Side-chain variants of a minibinder against a DUF2795 protein

A tyrosine lying beside an arginine marks the binding site on the strands of the target, a DUF2795 domain-containing protein from Amycolatopsis. The binder is a helical miniprotein of 92 residues. All structures and binding effects here are computed, and none is measured.

Target sequence: MNDHAVGWRIEAFRESDELVEWYSDLPPGTSHHVLERVLGVDDMSMPEGYPVTAEQVRAVLDYFDVPEGAAGPLDDARFAYFVAAFADTRTTKPASGPSSGGQTPP

Starting binder: SEQIAEARRILNRSEFSYRQHRDELSPEDRAEAEGLIDEQARLLERLARILRRAPPSPATERLVQKIRAAHFQVLDVHAGTPLFRPLYEAIQ

Folding the sequences together gives this model.
């Protein structure tokens, strides 16, 4: 079983200190081709961090029907937004298991 | 500068990923990821030193790209397989 995959997430970095204020993981298996279409950008084939605007973030949230509480506030003056690749291990974990340190019943 | 901010965000992204995966990693994989992040920090310090005295250049861009390549290596450690290797080899 493959225990890894490229995932995509929205990241909001504080302009004041470049730390992540909030993030939202997009569904497993999200394709960079879909993101290119939704964001209106030419090429996301490299799994980097791509700068996006609050309007583009809203478009992604709407496309994936992301629940209201799963993303943080949108404010271009305070945050720099990115859609960025990450090491997605959600497909290698049990659907309702505990932390990755092992499987332990409650 | 823009290069400093970009490099700092890449380093912060690597550290953020490490915090999310640390408990799942072997001691050897933790040491590997931490070593890559330490390298990113050293490159960022060198980048900052250069940019205090000179404008952005191909040499400072190479430092940013080395920090980016290290980020993908960190992601591969967390993934447990060389998923991102073709990408950071393409950066070089």
């Amino acid at each position: 079983m493959n225990d890894h995959a490229v995932g995509w997430r929205i990241e909001a970095f504080r302009e004041s200190d470049e730390l992540v204020e909030w993030y939202s993981d997009l569904p497993p298996g999200t394709s960079h081709h879909v993101l290119e279409r939704v964001l209106g950008v030419d090429d996301m084939s490299m799994p980097e961090g791509y700068p996006v605007t609050a309007e583009q973030v809203r478009a992604v949230l709407d496309y994936f029907d992301v629940p209201e509480g799963a993303a943080g506030p949108l404010d271009d003056a305070r945050f720099a937004y990115f859609v960025a690749a990450f090491a997605d291990t959600r497909t290698t974990k049990p659907a309702s298991g505990p932390s990755s340190g092992g499987q332990t019943p409650p | 500068s823009e290069q400093i901010a970009e490099a700092r965000r890449i380093l912060n992204r690597s550290e953020f990923s490490y915090r999310q995966h640390r408990d799942e990693l072997s001691p050897e994989d933790r040491a590997e990821a931490e070593g890559l992040i330490d390298e990113q920090a050293r490159l960022l310090e060198r980048l900052a030193r250069i940019l205090r005295r000179a404008p952005p250049s191909p040499a400072t861009e190479r430092l940013v790209q080395k920090i980016r390549a290290a980020h993908f290596q960190v992601l591969d450690v967390h993934a447990g397989t060389p998923l991102f290797r073709p990408l950071y080899e393409a950066i070089q």

Each variant is built on the current lead, initially the starting binder.

The first variant pairs R13Q with F16R in helix 1. Binder R13 forms a salt bridge with target E11 and rests on F13 and A84; binder F16 lies against target R9 and Y23. What the pair produces is much weaker predicted binding. No reliable pose emerges. Losing the salt bridge could hurt, as could placing a positive charge near target R9.

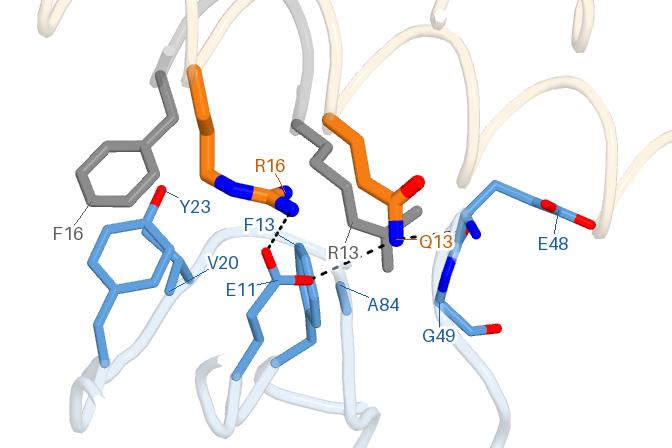
R13Q and F16R near target E11, F13 and Y23, with old side chains gray, new ones orange and target residues blue. In every panel, a dashed line is a polar contact in that particular model; the text counts only contacts that most of the models share.

Next come R8F and L83H. Binder R8, in helix 1, touches target E18, while loop residue L83 covers target H4, A5 and V6. As a result of these edits, much predicted affinity is lost. The binder's placement is uncertain, so contacts cannot show which edit matters.

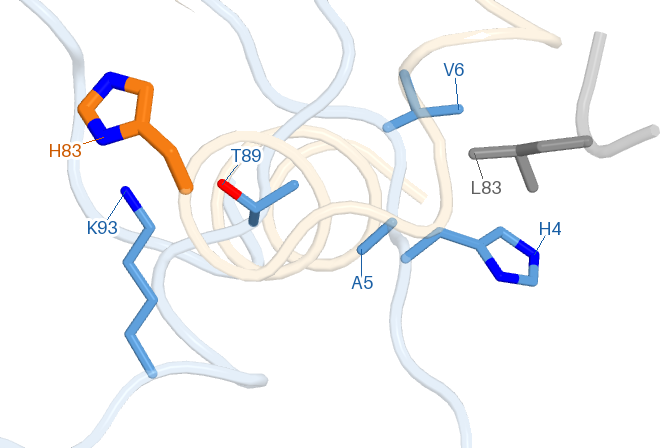
L83H overlaid on the earlier pose, near target H4, A5 and V6.

R13H and F16Y replace the arginine paired with target E11 and the ring against target Y23. This binder is predicted to underperform the current lead. It has no dependable pose. Histidine, shorter and mostly neutral, probably replaces the salt bridge poorly, though the new tyrosine may contribute.

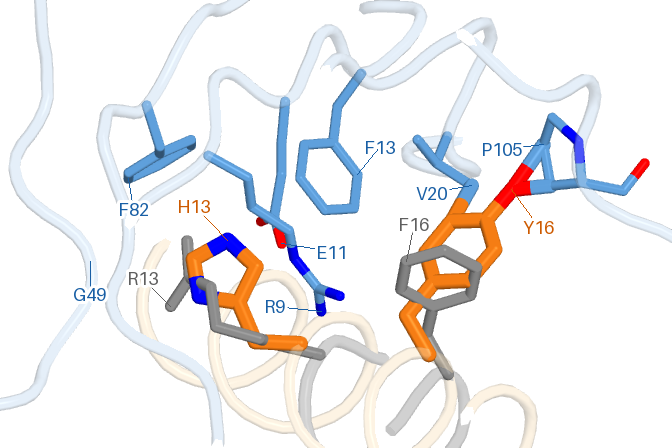
R13H and F16Y with target R9, E11 and F13.

F16K and F84I remove two rings, one against target R9 and Y23, the other reaching from helix 4 to target V6, P47 and A87. What they produce is far weaker modelled binding. The pose is unresolved. Lysine may repel target R9, and isoleucine may fill the nonpolar patch less well.

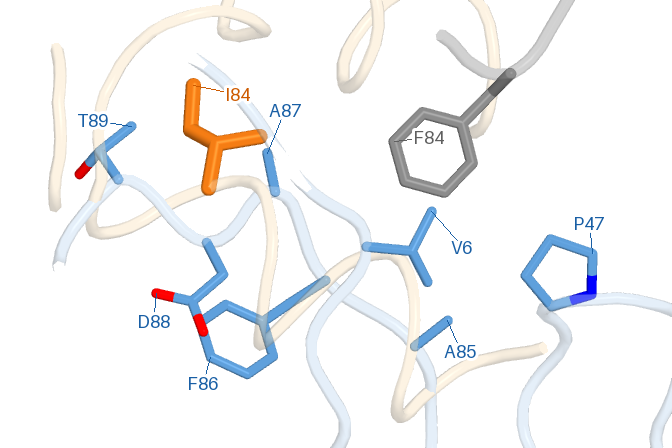
F84I overlaid on the earlier pose, near target V6, P47 and A87.

A5M changes a helix 1 alanine that grazes target E18, and R13G removes the side chain spanning target E11, F13 and A84. As a result, predicted affinity falls sharply. No trustworthy contacts are available, but glycine cannot form the salt bridge and may loosen the helix. Methionine's share is unknown.

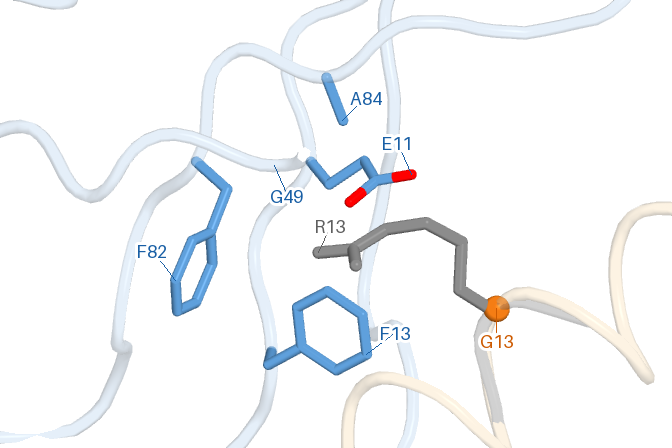
R13G overlaid on the earlier pose, near target E11, F13 and A84.

Q20R alone replaces a helix 1 glutamine that hydrogen-bonds to target R9 and Y23. The variant is predicted to fall far short of the current lead. It finds no convincing pose, plausibly because a longer, positive side chain now faces the target's arginine.

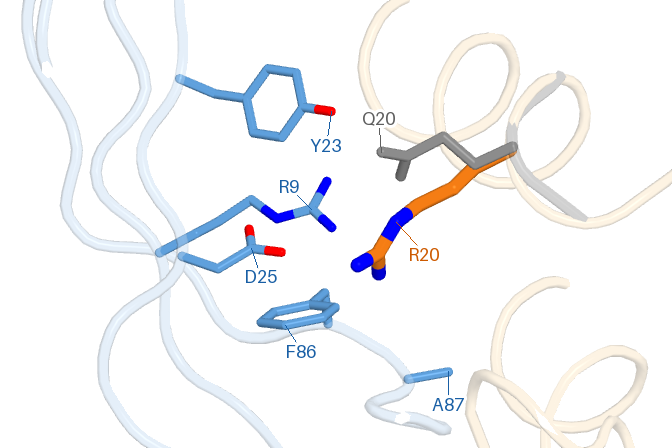
Q20R overlaid on the earlier pose, near target R9 and Y23.

F16V alone replaces the ring lying against target R9 and Y23. What it produces is much tighter predicted binding, and this variant becomes the current lead. V16 nestles against target V20 and Y23. Binder N12 gains contact with target F13 and moves its hydrogen bond from the backbone of target E18 to that of V20. A compact nonpolar side chain seems to let helix 1 seat better.

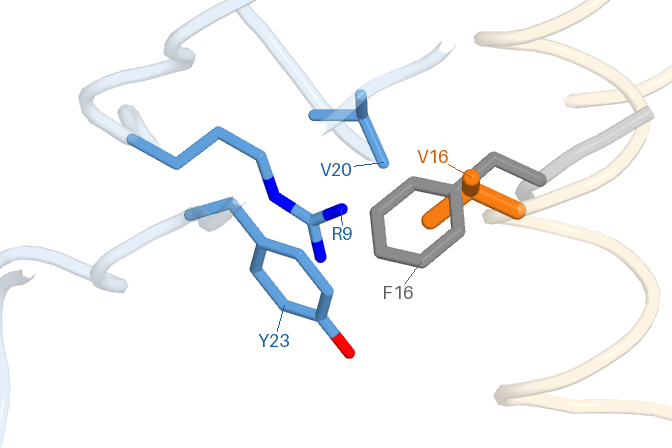
F16V with target R9, V20 and Y23.

R9Y comes with F84A. Binder R9, in helix 1, lies across target F13, E18 and F82, and binder F84 now meets target V6, P47 and F86. As a result of the pair, a great deal of computed affinity is lost. No clear pose remains. Alanine probably leaves nonpolar surface uncovered, while tyrosine offers no charge to complement target E18.

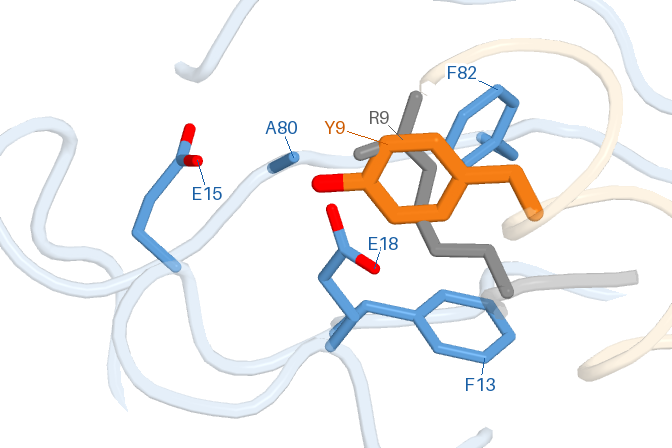
R9Y with target F13, E18 and F82.

R8M and H21N both alter helix 1, where R8 now forms a salt bridge with target E18, and H21 touches target T89 and hydrogen-bonds to the backbone of target A87. In the prediction, this binder trails the current lead. M8 still touches E18, without the charge pair, and N21 only brushes T89. Binder L83 gains contact with target H4, while V16 loses target V20. Either missing polar interaction could explain the decline.

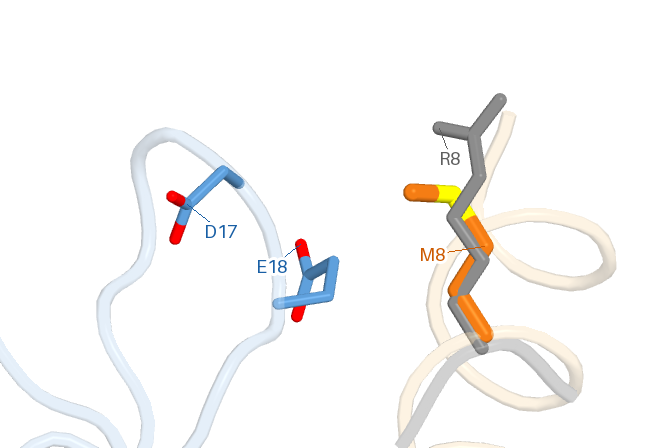
R8M with target D17 and E18.

R8K and Q20E change the arginine paired with target E18 and the glutamine hydrogen-bonded to target R9. What they produce is tighter modelled binding, and both are carried forward. E20 forms a salt bridge with target R9 and both touches and hydrogen-bonds to Y23. K8 touches target E18 without a salt bridge, and V16 loses target V20. The new charge pair is the likely benefit, consistent with Q20R, although neither edit is tested alone.

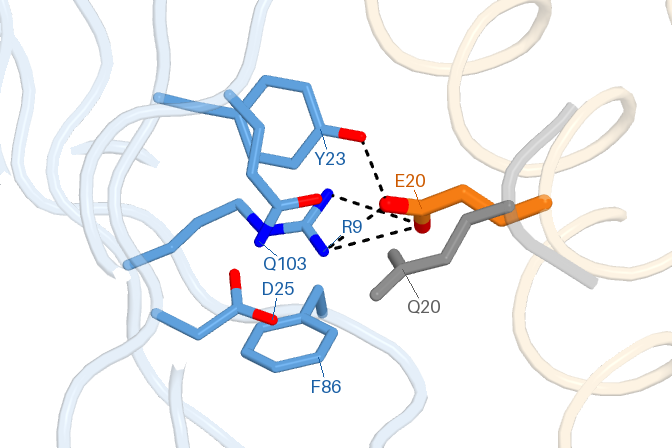
Q20E with target R9 and Y23.

R68Q alters a helix 3 residue that now only skims target E48, and L87Y a helix 4 residue resting on target M46 and P47. As a result, predicted affinity is gained, and both edits join the current lead. Q68 stays marginal, and Y87 covers the same two loop residues. Binder F72 shifts from target E48 to P47, and the backbone of binder A79 gains a hydrogen bond to target H4. A broad ring may suit this loop, but the credit cannot be divided.

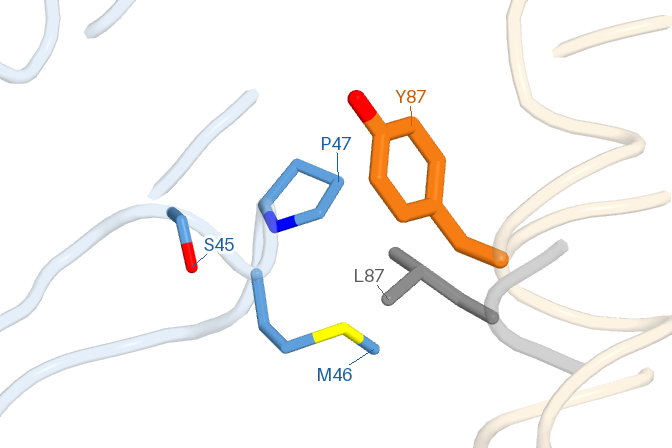
L87Y with target S45, M46 and P47.

I4V and R19E fall in helix 1, where I4 has no lasting target contact and R19 touches target P106. The binder is expected to perform about like the current lead, which stays. Neither new residue engages the target steadily. Binder F84 gains target F86 while L83 loses target H4. The contact with P106 appears to matter little.

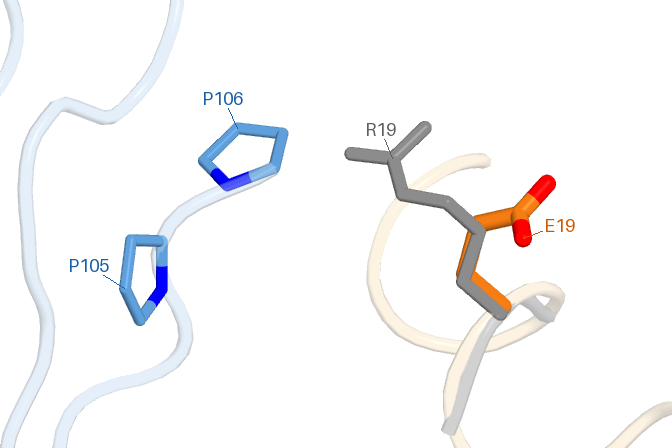
R19E with target P105 and P106.

Q68V and F84R replace the glutamine grazing target E48 and the ring on target V6, P47 and A87. What they produce is far weaker predicted binding. The binder cannot be placed reliably. A charge in that nonpolar patch is the likelier cause, though valine could also strain helix 3.

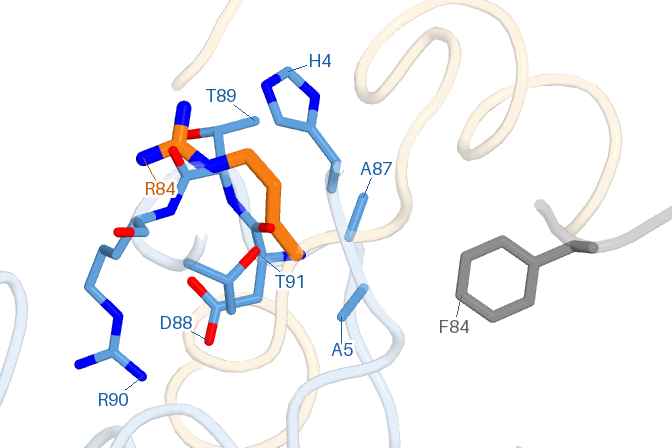
F84R overlaid on the earlier pose, near target H4, A87 and T89.

A5N changes the alanine now resting on target E18, and E20L the glutamate bonded to target R9 and Y23. As a result, computed affinity drops steeply. N5 still touches E18 and L20 still touches Y23, but the glutamate's salt bridge and hydrogen bond are gone, and binder L75 leaves target A87. Packing alone seems insufficient at position 20, though A5N may add to the cost.

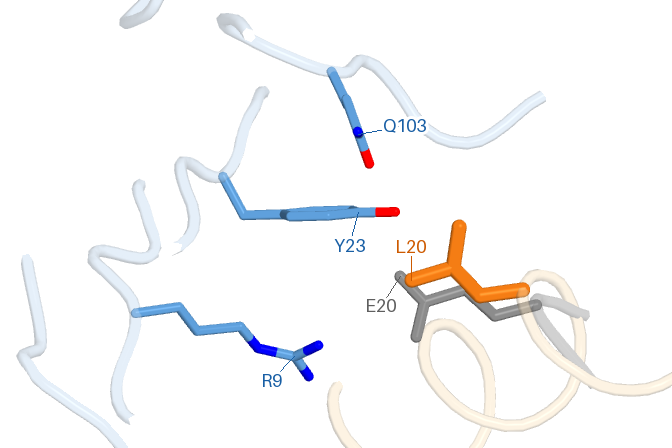
E20L with target R9, Y23 and Q103.

R9K is combined with E20I. Binder R9 lies on target F13 and F82 and now forms a salt bridge with E18, while binder E20 engages target R9 and Y23. This variant is predicted to underperform the current lead by a wide margin. Its pose is uncertain. Isoleucine cannot make glutamate's polar bonds, and lysine, though positive, may cover the rings less well than arginine's flat end.

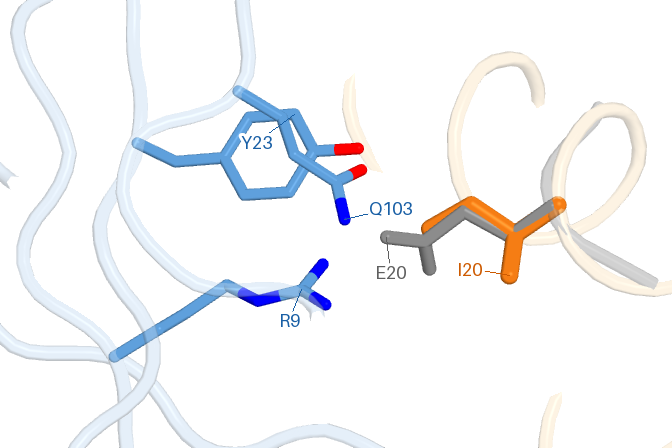
E20I overlaid on the earlier pose, near target R9 and Y23.

R9Y and R13F replace the arginines that share target F13 and pair with E18 and E11, respectively. What they produce is much weaker modelled binding. No credible pose results. Aromatic rings probably cannot stand in for positive charges beside these glutamates.

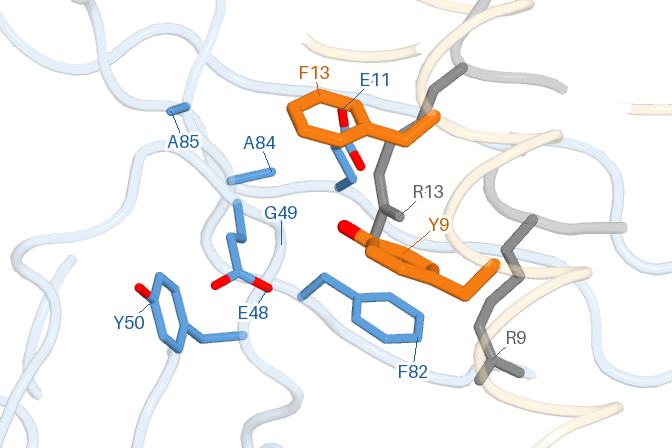
R13F and R9Y with target E11, F82 and A84.

The best design overall carries R8K, F16V, Q20E, R68Q and L87Y. Its interface is modelled with confidence, and it is predicted to bind far better than the start.

Final binder: SEQIAEAKRILNRSEVSYREHRDELSPEDRAEAEGLIDEQARLLERLARILRRAPPSPATERLVQKIQAAHFQVLDVHAGTPLFRPYYEAIQ

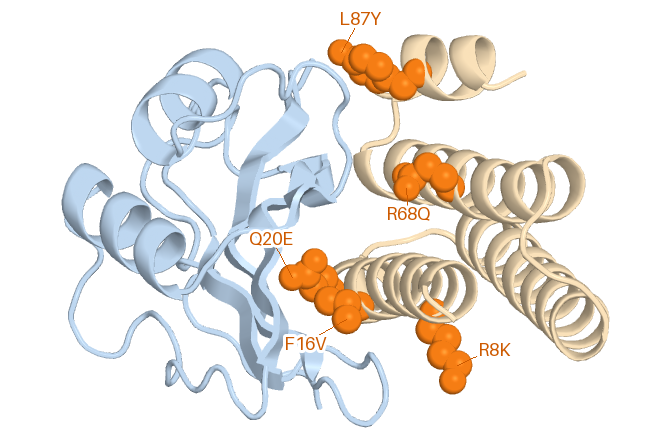
The whole final complex, with the target pale blue, the binder pale orange and side chains that differ from the start as orange spheres.

Along binder helix 1, the predictions favor matched charges: arginines at 9 and 13 that lie over target F13 and pair with E18 and E11, and glutamate at 20 facing target R9 and Y23. Between them they favor a compact valine at 16, the only gain traced to a single edit, with binder N12 hydrogen-bonding to the target backbone nearby. At the other patch they favor nonpolar and aromatic cover, with binder L83 and F84 around target V6, and binder F72 and Y87 on target M46 and P47. Binder positions 4 and 19 look tolerant.

The predictions argue most directly against arginine at binder position 20 and the bulk of phenylalanine at 16. On the less certain evidence of paired edits, they also disfavor nonpolar residues at 20, positive charge at 16, replacing binder R9, R13, H21 or L83, and trading the ring at 84 for a smaller or charged side chain.